Designing a minibinder against a GCN5-related N-acetyltransferase

The binder covers a stretch of beta sheet and its neighboring helices on the target, a GCN5-related N-acetyltransferase from Nakamurella. This surface mixes exposed backbone, small and hydrophobic side chains, and charged residues. The starting design, 63 residues long, meets it mainly with its first helix and first strand. All structures are computed, and each effect comes from a model's assessment of the interface, not from measurement.

Target sequence: MAADSAFGVALVGLWHESAQAGGAVGFAAAAPRAEIARAAVPLVDSLRQGRALGVAADQARRLVGAAVLRPGQGTRSRTGTLELLMVEPALTGCGLGSQLLGELLTAARDRGLQRVDVAFAQDERGQRFFEKAGFTVWGRRPHWQQGPDGDRDELIMGVQL

Starting design: MDLDAIVEFLRDEFAKEFPPEGILAIIFLEKDGELLVNAKVRDVDDDGNVTVVSRRYRAEDIR

A model of the two together, with the target as the first chain:
């Protein structure tokens, strides 16, 4: 499981902190750490086996940022989906998120991917972040994610590489 | 590739050249048997300027 390695434990910790701070990382602020740990298992496995591209940021021996992109298969093999992008809450606004995304998109382009998408609970700050990186809105899934005040739409954004 | 080994390798490598307080961020990804690294560093002996150090390592060179 992800908790069986130092990197996996650090990733779960960062993910949990991001959720607690209200980040659009797929979990509510009150989500138990154990629930996040279960989601991290297939993600870390995909990274170890090369089925997903990952980028990480270390500061003072602490994992402070991570992003994961999964290439599609078959007829989707020239696409990728950004499955996770998070930065330690105290470091938001310092450009680290943009740097992680930029490095990951460069690696995706070099691998021959032509388009990347991302989906997240609709949030004005998140939308502006991705728009600044060249993403545009491709769609919306109505009432797709649970939120503190009821179900929230899920915004789907994408970019041509 | 062993992600724990990568993290420890990179931390040790940059500690050889930069004081701990000068290593602002180590950003890395693995691609095609290579480890691509961009580190933001501040040289406390060189007027405190922030620079980006880019390195490539082969996965087989990481132990």
């Amino acid at each position: 499981m992800a908790a069986d390695s130092a990197f996996g434990v650090a990733l779960v910790g960062l993910w949990h902190e991001s959720a607690q701070a209200g980040g659009a990382v797929g979990f509510a602020a009150a989500a138990p750490r154990a629930e996040i740990a279960r989601a991290a298992v297939p993600l870390v496995d995909s990274l170890r086996q090369g089925r997903a591209l990952g980028v990480a940021a270390d500061q003072a021996r602490r994992l402070v940022g991570a992003a994961v992109l999964r290439p599609g298969q078959g007829t989707r093999s020239r696409t990728g989906t950004l499955e996770l992008l998070m930065v330690e809450p105290a470091l938001t606004g310092c450009g680290l998120g943009s740097q992680l995304l930029g490095e990951l998109l460069t690696a995706a382009r070099d691998r021959g991917l032509q388009r990347v998408d991302v989906a997240f609970a609709q949030d004005e700050r998140g939308q502006r972040f991705f728009e600044k990186a060249g993403f545009t809105v491709w769609g919306r899934r109505p009432h797709w994610q649970q939120g503190p005040d009821g179900d929230r739409d899920e915004l789907i954004m994408g970019v041509q590489l | 590739m062993d992600l724990d080994a990568i993290v420890e390798f990179l931390r040790d490598e940059f500690a050889k050249e930069f004081p701990p307080e000068g290593i602002l961020a180590i950003i890395f990804l693995e691609k095609d048997g290579e480890l691509l690294v961009n580190a933001k560093v501040r040289d406390v002996d060189d007027d405190g300027n922030v620079t980006v150090v880019s390195r490539r390592y082969r996965a087989e060179d990481i132990r």

1. Q: Binder I26, in the first strand, hydrogen bonds backbone to backbone with target D58. What does I26D do? A: It is predicted to destabilize the complex, and the candidate has no reliable placement on the target. Aspartate favors strands less than isoleucine does and may be repelled by D58. The starting design remains the running best.

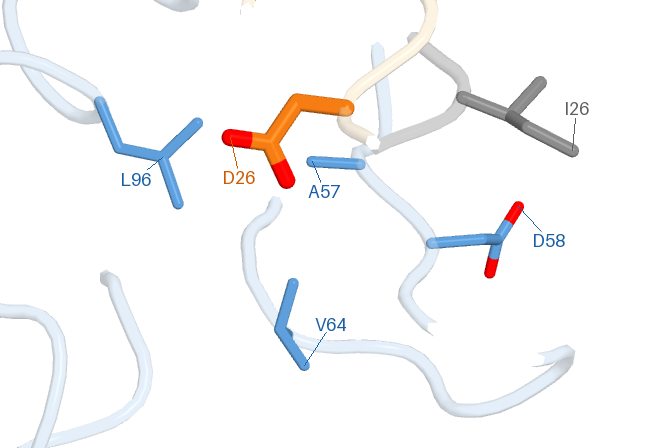
I26D near target A57, D58 and V64, with the old side chain gray, the new one orange and target residues blue. The close-ups each come from a single predicted structure, whose polar contacts are dashed; only those that persist from model to model count as bonds in the text.

2. Q: Binder A25, on the same strand, only grazes target D58. How does A25F fare? A: It is expected to enhance affinity greatly and becomes the running best. F25 rests against target Q59, V64, L91 and L96. Binder V7 gains contact with target D58 and R61, while binder D4 loses its hydrogen bonds to target A6 and F7. The ring probably covers a hydrophobic patch that alanine cannot reach.

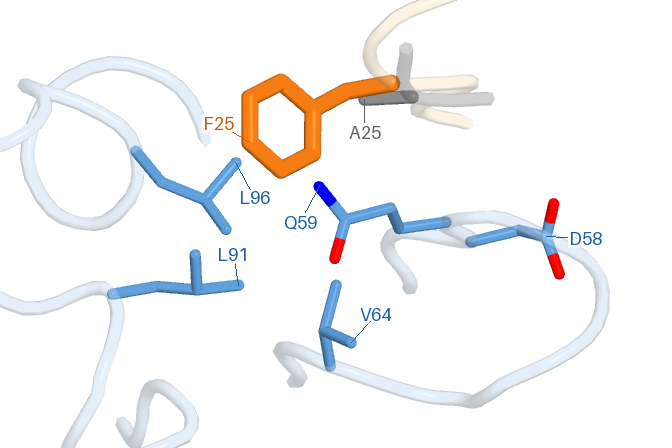
A25F with target Q59, V64, L91 and L96.

3. Q: Binder D4 brushes target A6, and binder L29 lies against target V55. What follows from D4E with L29M? A: Predicted affinity is essentially unchanged, and neither change is kept. E4 makes no lasting contact, while M29 extends to target E103, L104 and A107. Touching more residues brings no evident gain in this pairing.

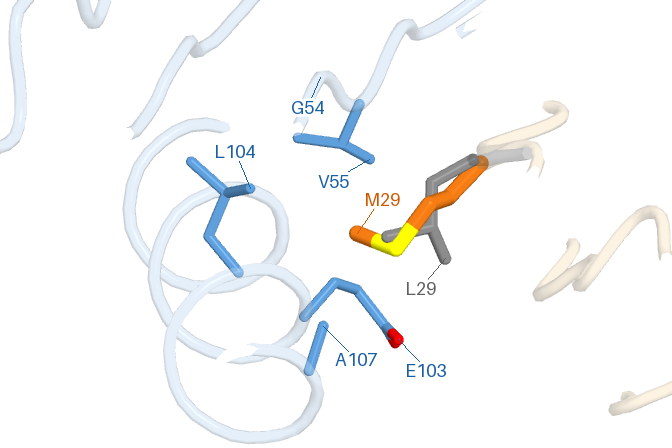
L29M with target V55, E103, L104 and A107.

4. Q: Binder E8 forms a salt bridge with target R61, binder F28 contacts target A56 and pairs with its backbone, and binder N38 hydrogen bonds to target E103. What is the effect of E8F, F28Y and N38R together? A: The predicted effect is strongly negative, so all are dropped. Y28 keeps the A56 contacts and R38 forms a salt bridge with E103, but F8 has no steady partner. Losing the bridge to R61 is a plausible cost, though no change is isolated.

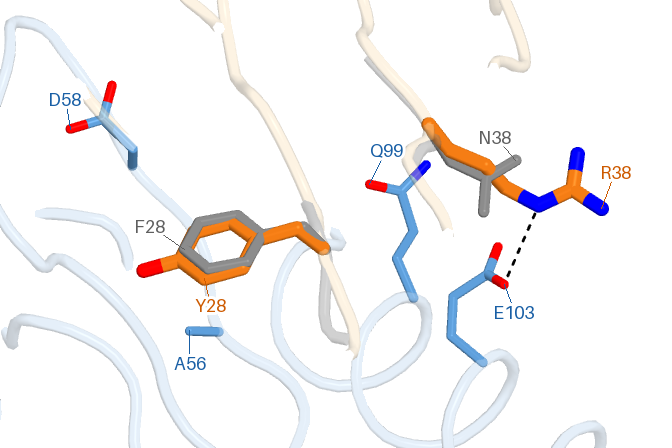
F28Y and N38R with target A56, D58, Q99 and E103.

5. Q: Binder F28 sits against target A56, their backbones paired. What happens with F28R alone? A: The change is expected to reduce affinity and is discarded. The binder adopts a different pose, with R28 touching target A107 and forming salt bridges to E103 and D110. These apparently do not make up for the original arrangement at A56.

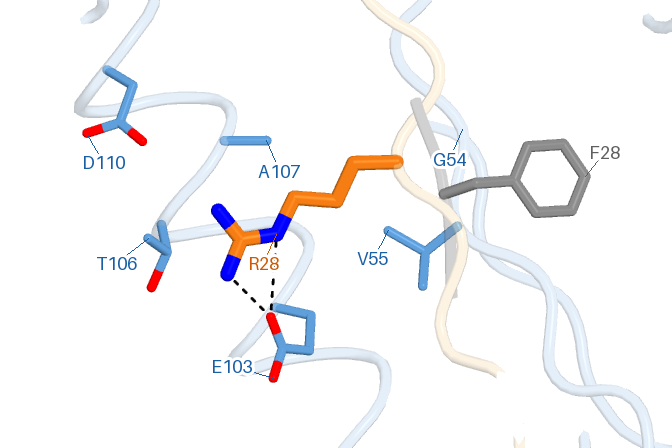
F28R in its pose, overlaid with the earlier binder, near target E103, A107 and D110.

6. Q: Binder F25 contacts target Q59, V64, L91 and L96, and binder I26 pairs with the backbone of target D58. What do F25N and I26R do? A: Together they are predicted to destabilize the complex, leaving the running best in place. In an altered pose, R26 pairs with target A56 and forms salt bridges to target D4 and D58, while N25 merely skims the surface around L96. Giving up the ring's hydrophobic contact may outweigh the new charge pairs.

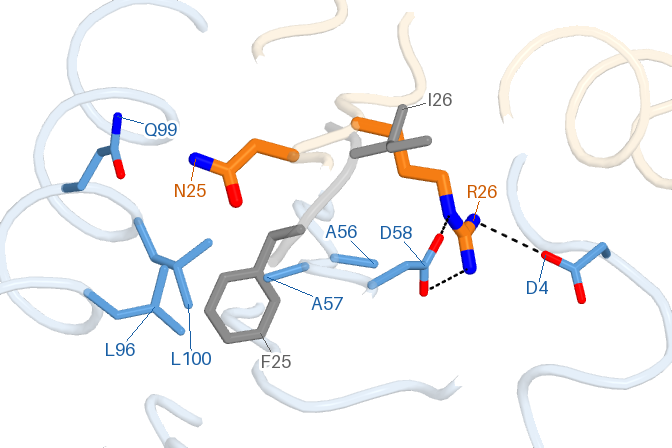
F25N and I26R in their pose, overlaid with the earlier binder, near target D4, A56, D58 and L96.

7. Q: In the binder's first helix, L3 touches target F7, V7 touches target D58 and R61, and R11 lies along R61 while forming a salt bridge with D58. How do L3D, V7Y and R11N fare? A: A large reduction in affinity is expected, and none is retained. D3 and Y7 keep the same neighbors, N11 hydrogen bonds to D58, and binder D12 gains a salt bridge to R61. The contacts do not explain so large a loss, although placing a charge against F7 could contribute.

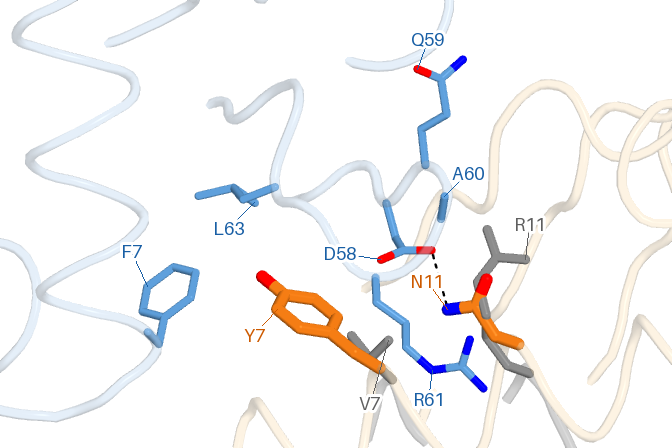
V7Y and R11N with target F7, D58 and R61.

8. Q: Binder D2 lightly touches target A6, binder L24 grazes target D58 and Q59, and binder F28 pairs with target A56. What comes of D2Y, L24Q and F28L? A: They are predicted to destabilize the complex severely and are set aside. The model cannot place this candidate with confidence. Altering the contacting strand may be responsible, but the blame cannot be divided.

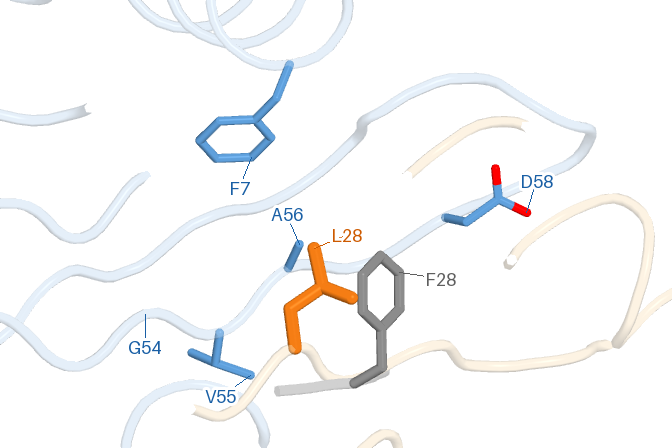
F28L, laid onto the earlier design's pose, near target F7, A56 and D58.

9. Q: Binder R11 forms a salt bridge with target D58 but also lies against the like-charged target R61. What does R11Y do? A: The predicted effect is neutral, so R11 stays. Y11 hydrogen bonds to D58 and the backbone of target A60, and still touches R61. The salt bridge seems replaceable, perhaps because some repulsion leaves with it.

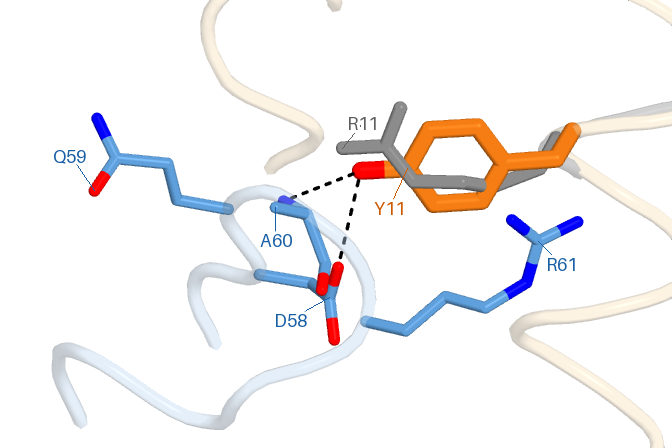
R11Y with target D58, A60 and R61.

10. Q: Binder V52, in the third strand, has no persistent target contact. What is the effect of V52T? A: Affinity is expected to stay about the same, and the change is not adopted. T52 also makes no regular contact, so this similarly shaped side chain probably leaves the interface undisturbed.

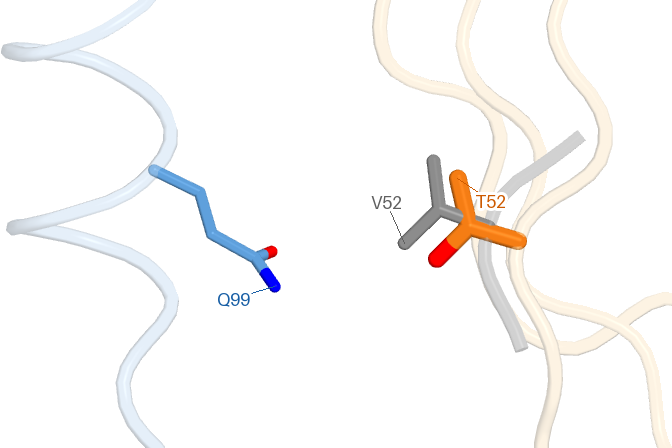
V52T with target Q99.

11. Q: Binder L29 touches target V55, and binder K31 touches target A107. How does L29M fare with K31I? A: The pair is predicted to stabilize the complex, giving a new running best. M29 spans target G54, V55, E103 and A107, and I31 brushes A107 and R111. Binder D32 gains a salt bridge with R111, possibly helped by removal of the neighboring lysine's charge. Neither change can be credited alone.

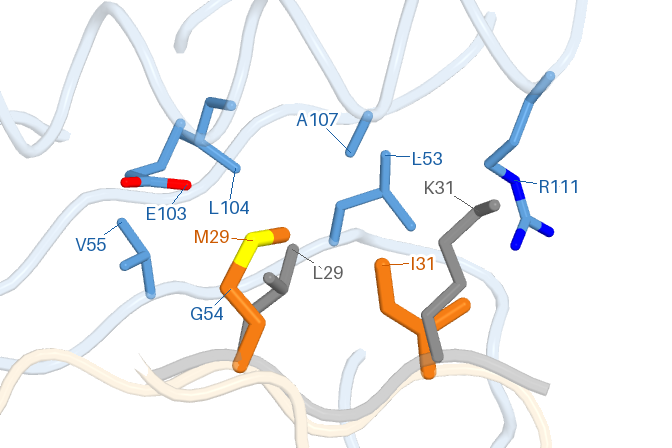
L29M and K31I with target V55, E103, A107 and R111.

12. Q: Binder R11 contacts target D58 and R61, and binder M29 reaches from target G54 and V55 to E103 and A107. What follows from R11E with M29L? A: There is no appreciable predicted effect, and the running best stands. E11 sits near the like-charged D58 but hydrogen bonds to the backbone of target A60 and R61, while L29 keeps all but E103. A salt bridge from binder D12 to R61 appears as that from binder D32 to target R111 goes, so gains and losses may cancel.

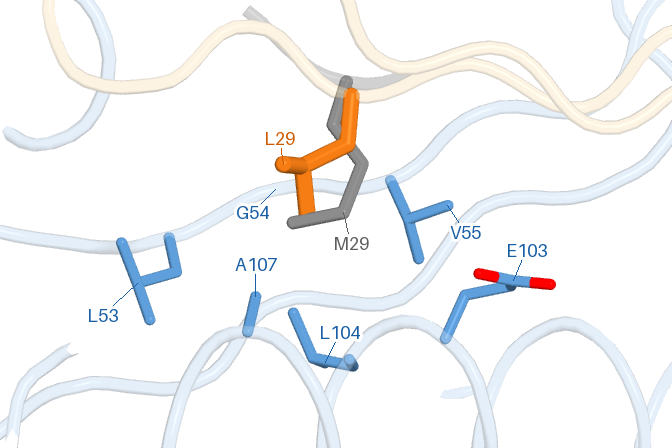
M29L with target G54, V55, E103 and A107.

13. Q: Binder L3 contacts target A6 and F7, and binder E8 forms a salt bridge with target R61. What do L3N and E8K do? A: This candidate is expected to reduce affinity and is not kept. N3 touches only F7, K8 has no stable partner, and binder V7 loses contact with R61. Both reduced hydrophobic contact and the reversed charge could contribute.

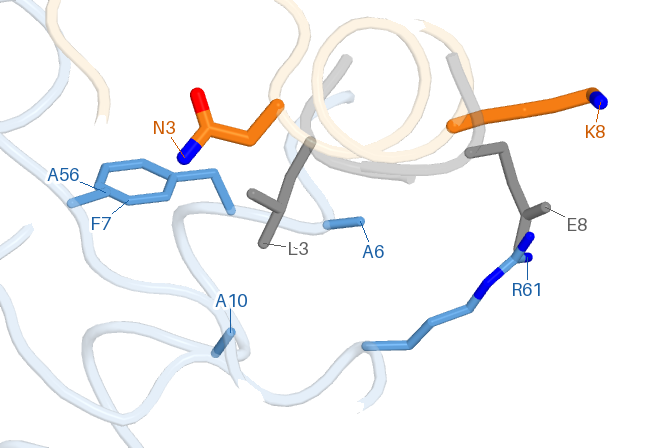
L3N and E8K with target A6, F7 and R61.

14. Q: Binder I27 nestles against target A57, L96 and Q99. What happens with I27T? A: The predicted effect is positive, and T27 joins the running best. It now touches target V55, while binder F25 leaves target Q59, V64 and L91 and gains Q99. This suggests that the strand slides along the target. Threonine, smaller but still suited to strands, may let the ring settle where isoleucine used to lie.

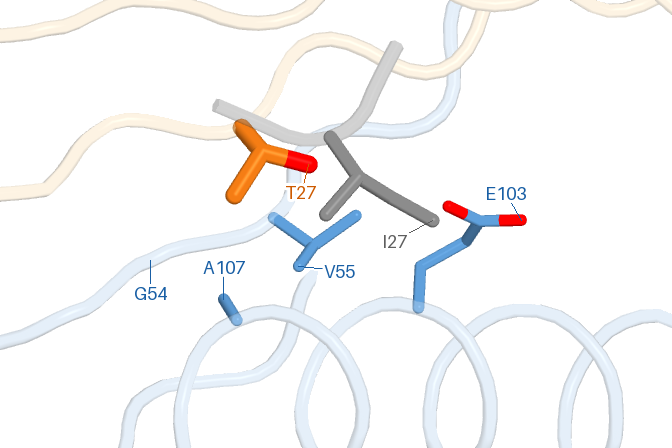
I27T in its pose, overlaid with the earlier binder, near target G54, V55, E103 and A107.

15. Q: Binder A15, in the first helix, makes glancing contact with target R61. How does A15E fare? A: It is predicted to destabilize the complex, so the running best keeps alanine. E15 finds no steady partner, and binder R11 no longer rests against R61. The helix may have shifted, leaving the added charge unpaired.

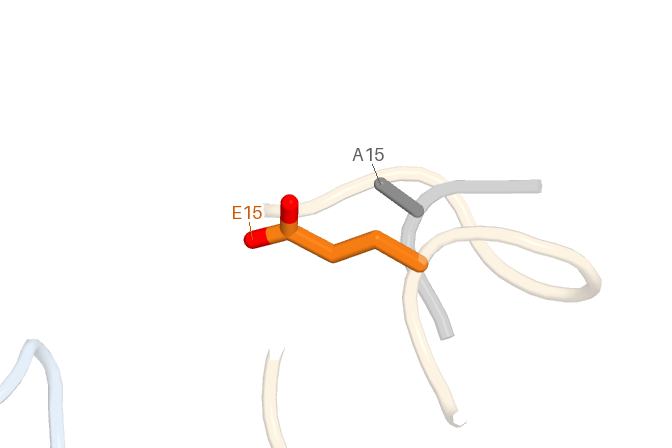
A15E in its pose, overlaid with the earlier binder, with no target residue near enough to be drawn.

16. Q: Binder A15 grazes target R61, binder I31 now lies against target D110 and R111, and binder V41 has no regular target contact. What do A15E, I31K and V41Y do together? A: They are expected to enhance affinity, and all are carried forward. E15 forms a salt bridge with R61, K31 forms one with D110, and binder M29 gains contact with D110 and R111. Y41 has no steady partner. The charge pairs may explain the gain, but since A15E alone has a negative predicted effect, its value seems to depend on context.

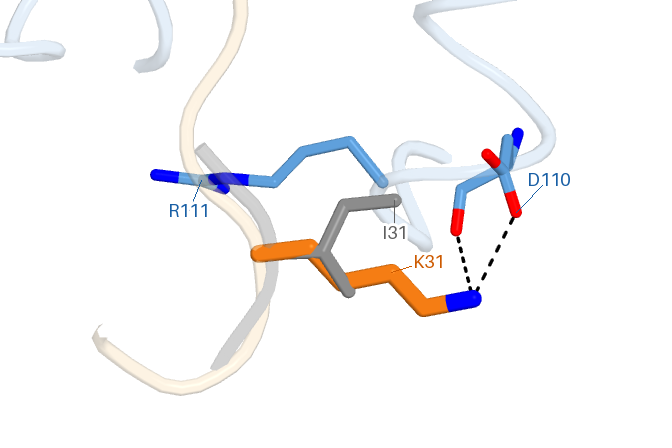
I31K with target D110 and R111.

This last candidate is the best overall, with a confidently modelled interface and far higher predicted affinity than the start. It carries A15E, A25F, I27T, L29M and V41Y, with K31 restored.

Final design: MDLDAIVEFLRDEFEKEFPPEGILFITFMEKDGELLVNAKYRDVDDDGNVTVVSRRYRAEDIR

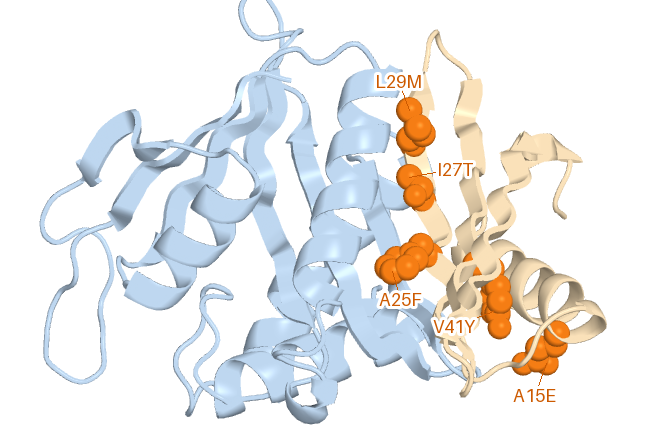
The final complex, with the target pale blue, the binder pale orange and side chains that differ from the start as orange spheres.

The predictions favor a binder strand that pairs with the target's exposed backbone. In the final model, binder L24, I26 and F28 pair with target D58, A56 and G54, a shift of two residues from the start. The clearest side-chain preferences are a large hydrophobic ring at binder position 25, which ends up against target V55, A57, L96 and L100, and the smaller threonine over isoleucine at 27. Methionine and leucine both seem acceptable at 29.

Around this core, the modelled interface favors complementary charges: acidic binder residues at 8, 12 and 15 face target R61, and basic ones at 31, 40 and 56 face target D110 and E103. Their individual benefits are not established, and position 11 appears tolerant. The predictions argue against aspartate at 26 and arginine at 28 and, less firmly because these changes come in groups, against polar residues at 3 or 25 and loss of the acid at 8. An added salt bridge is no guarantee of higher predicted affinity, particularly when the pose changes with it.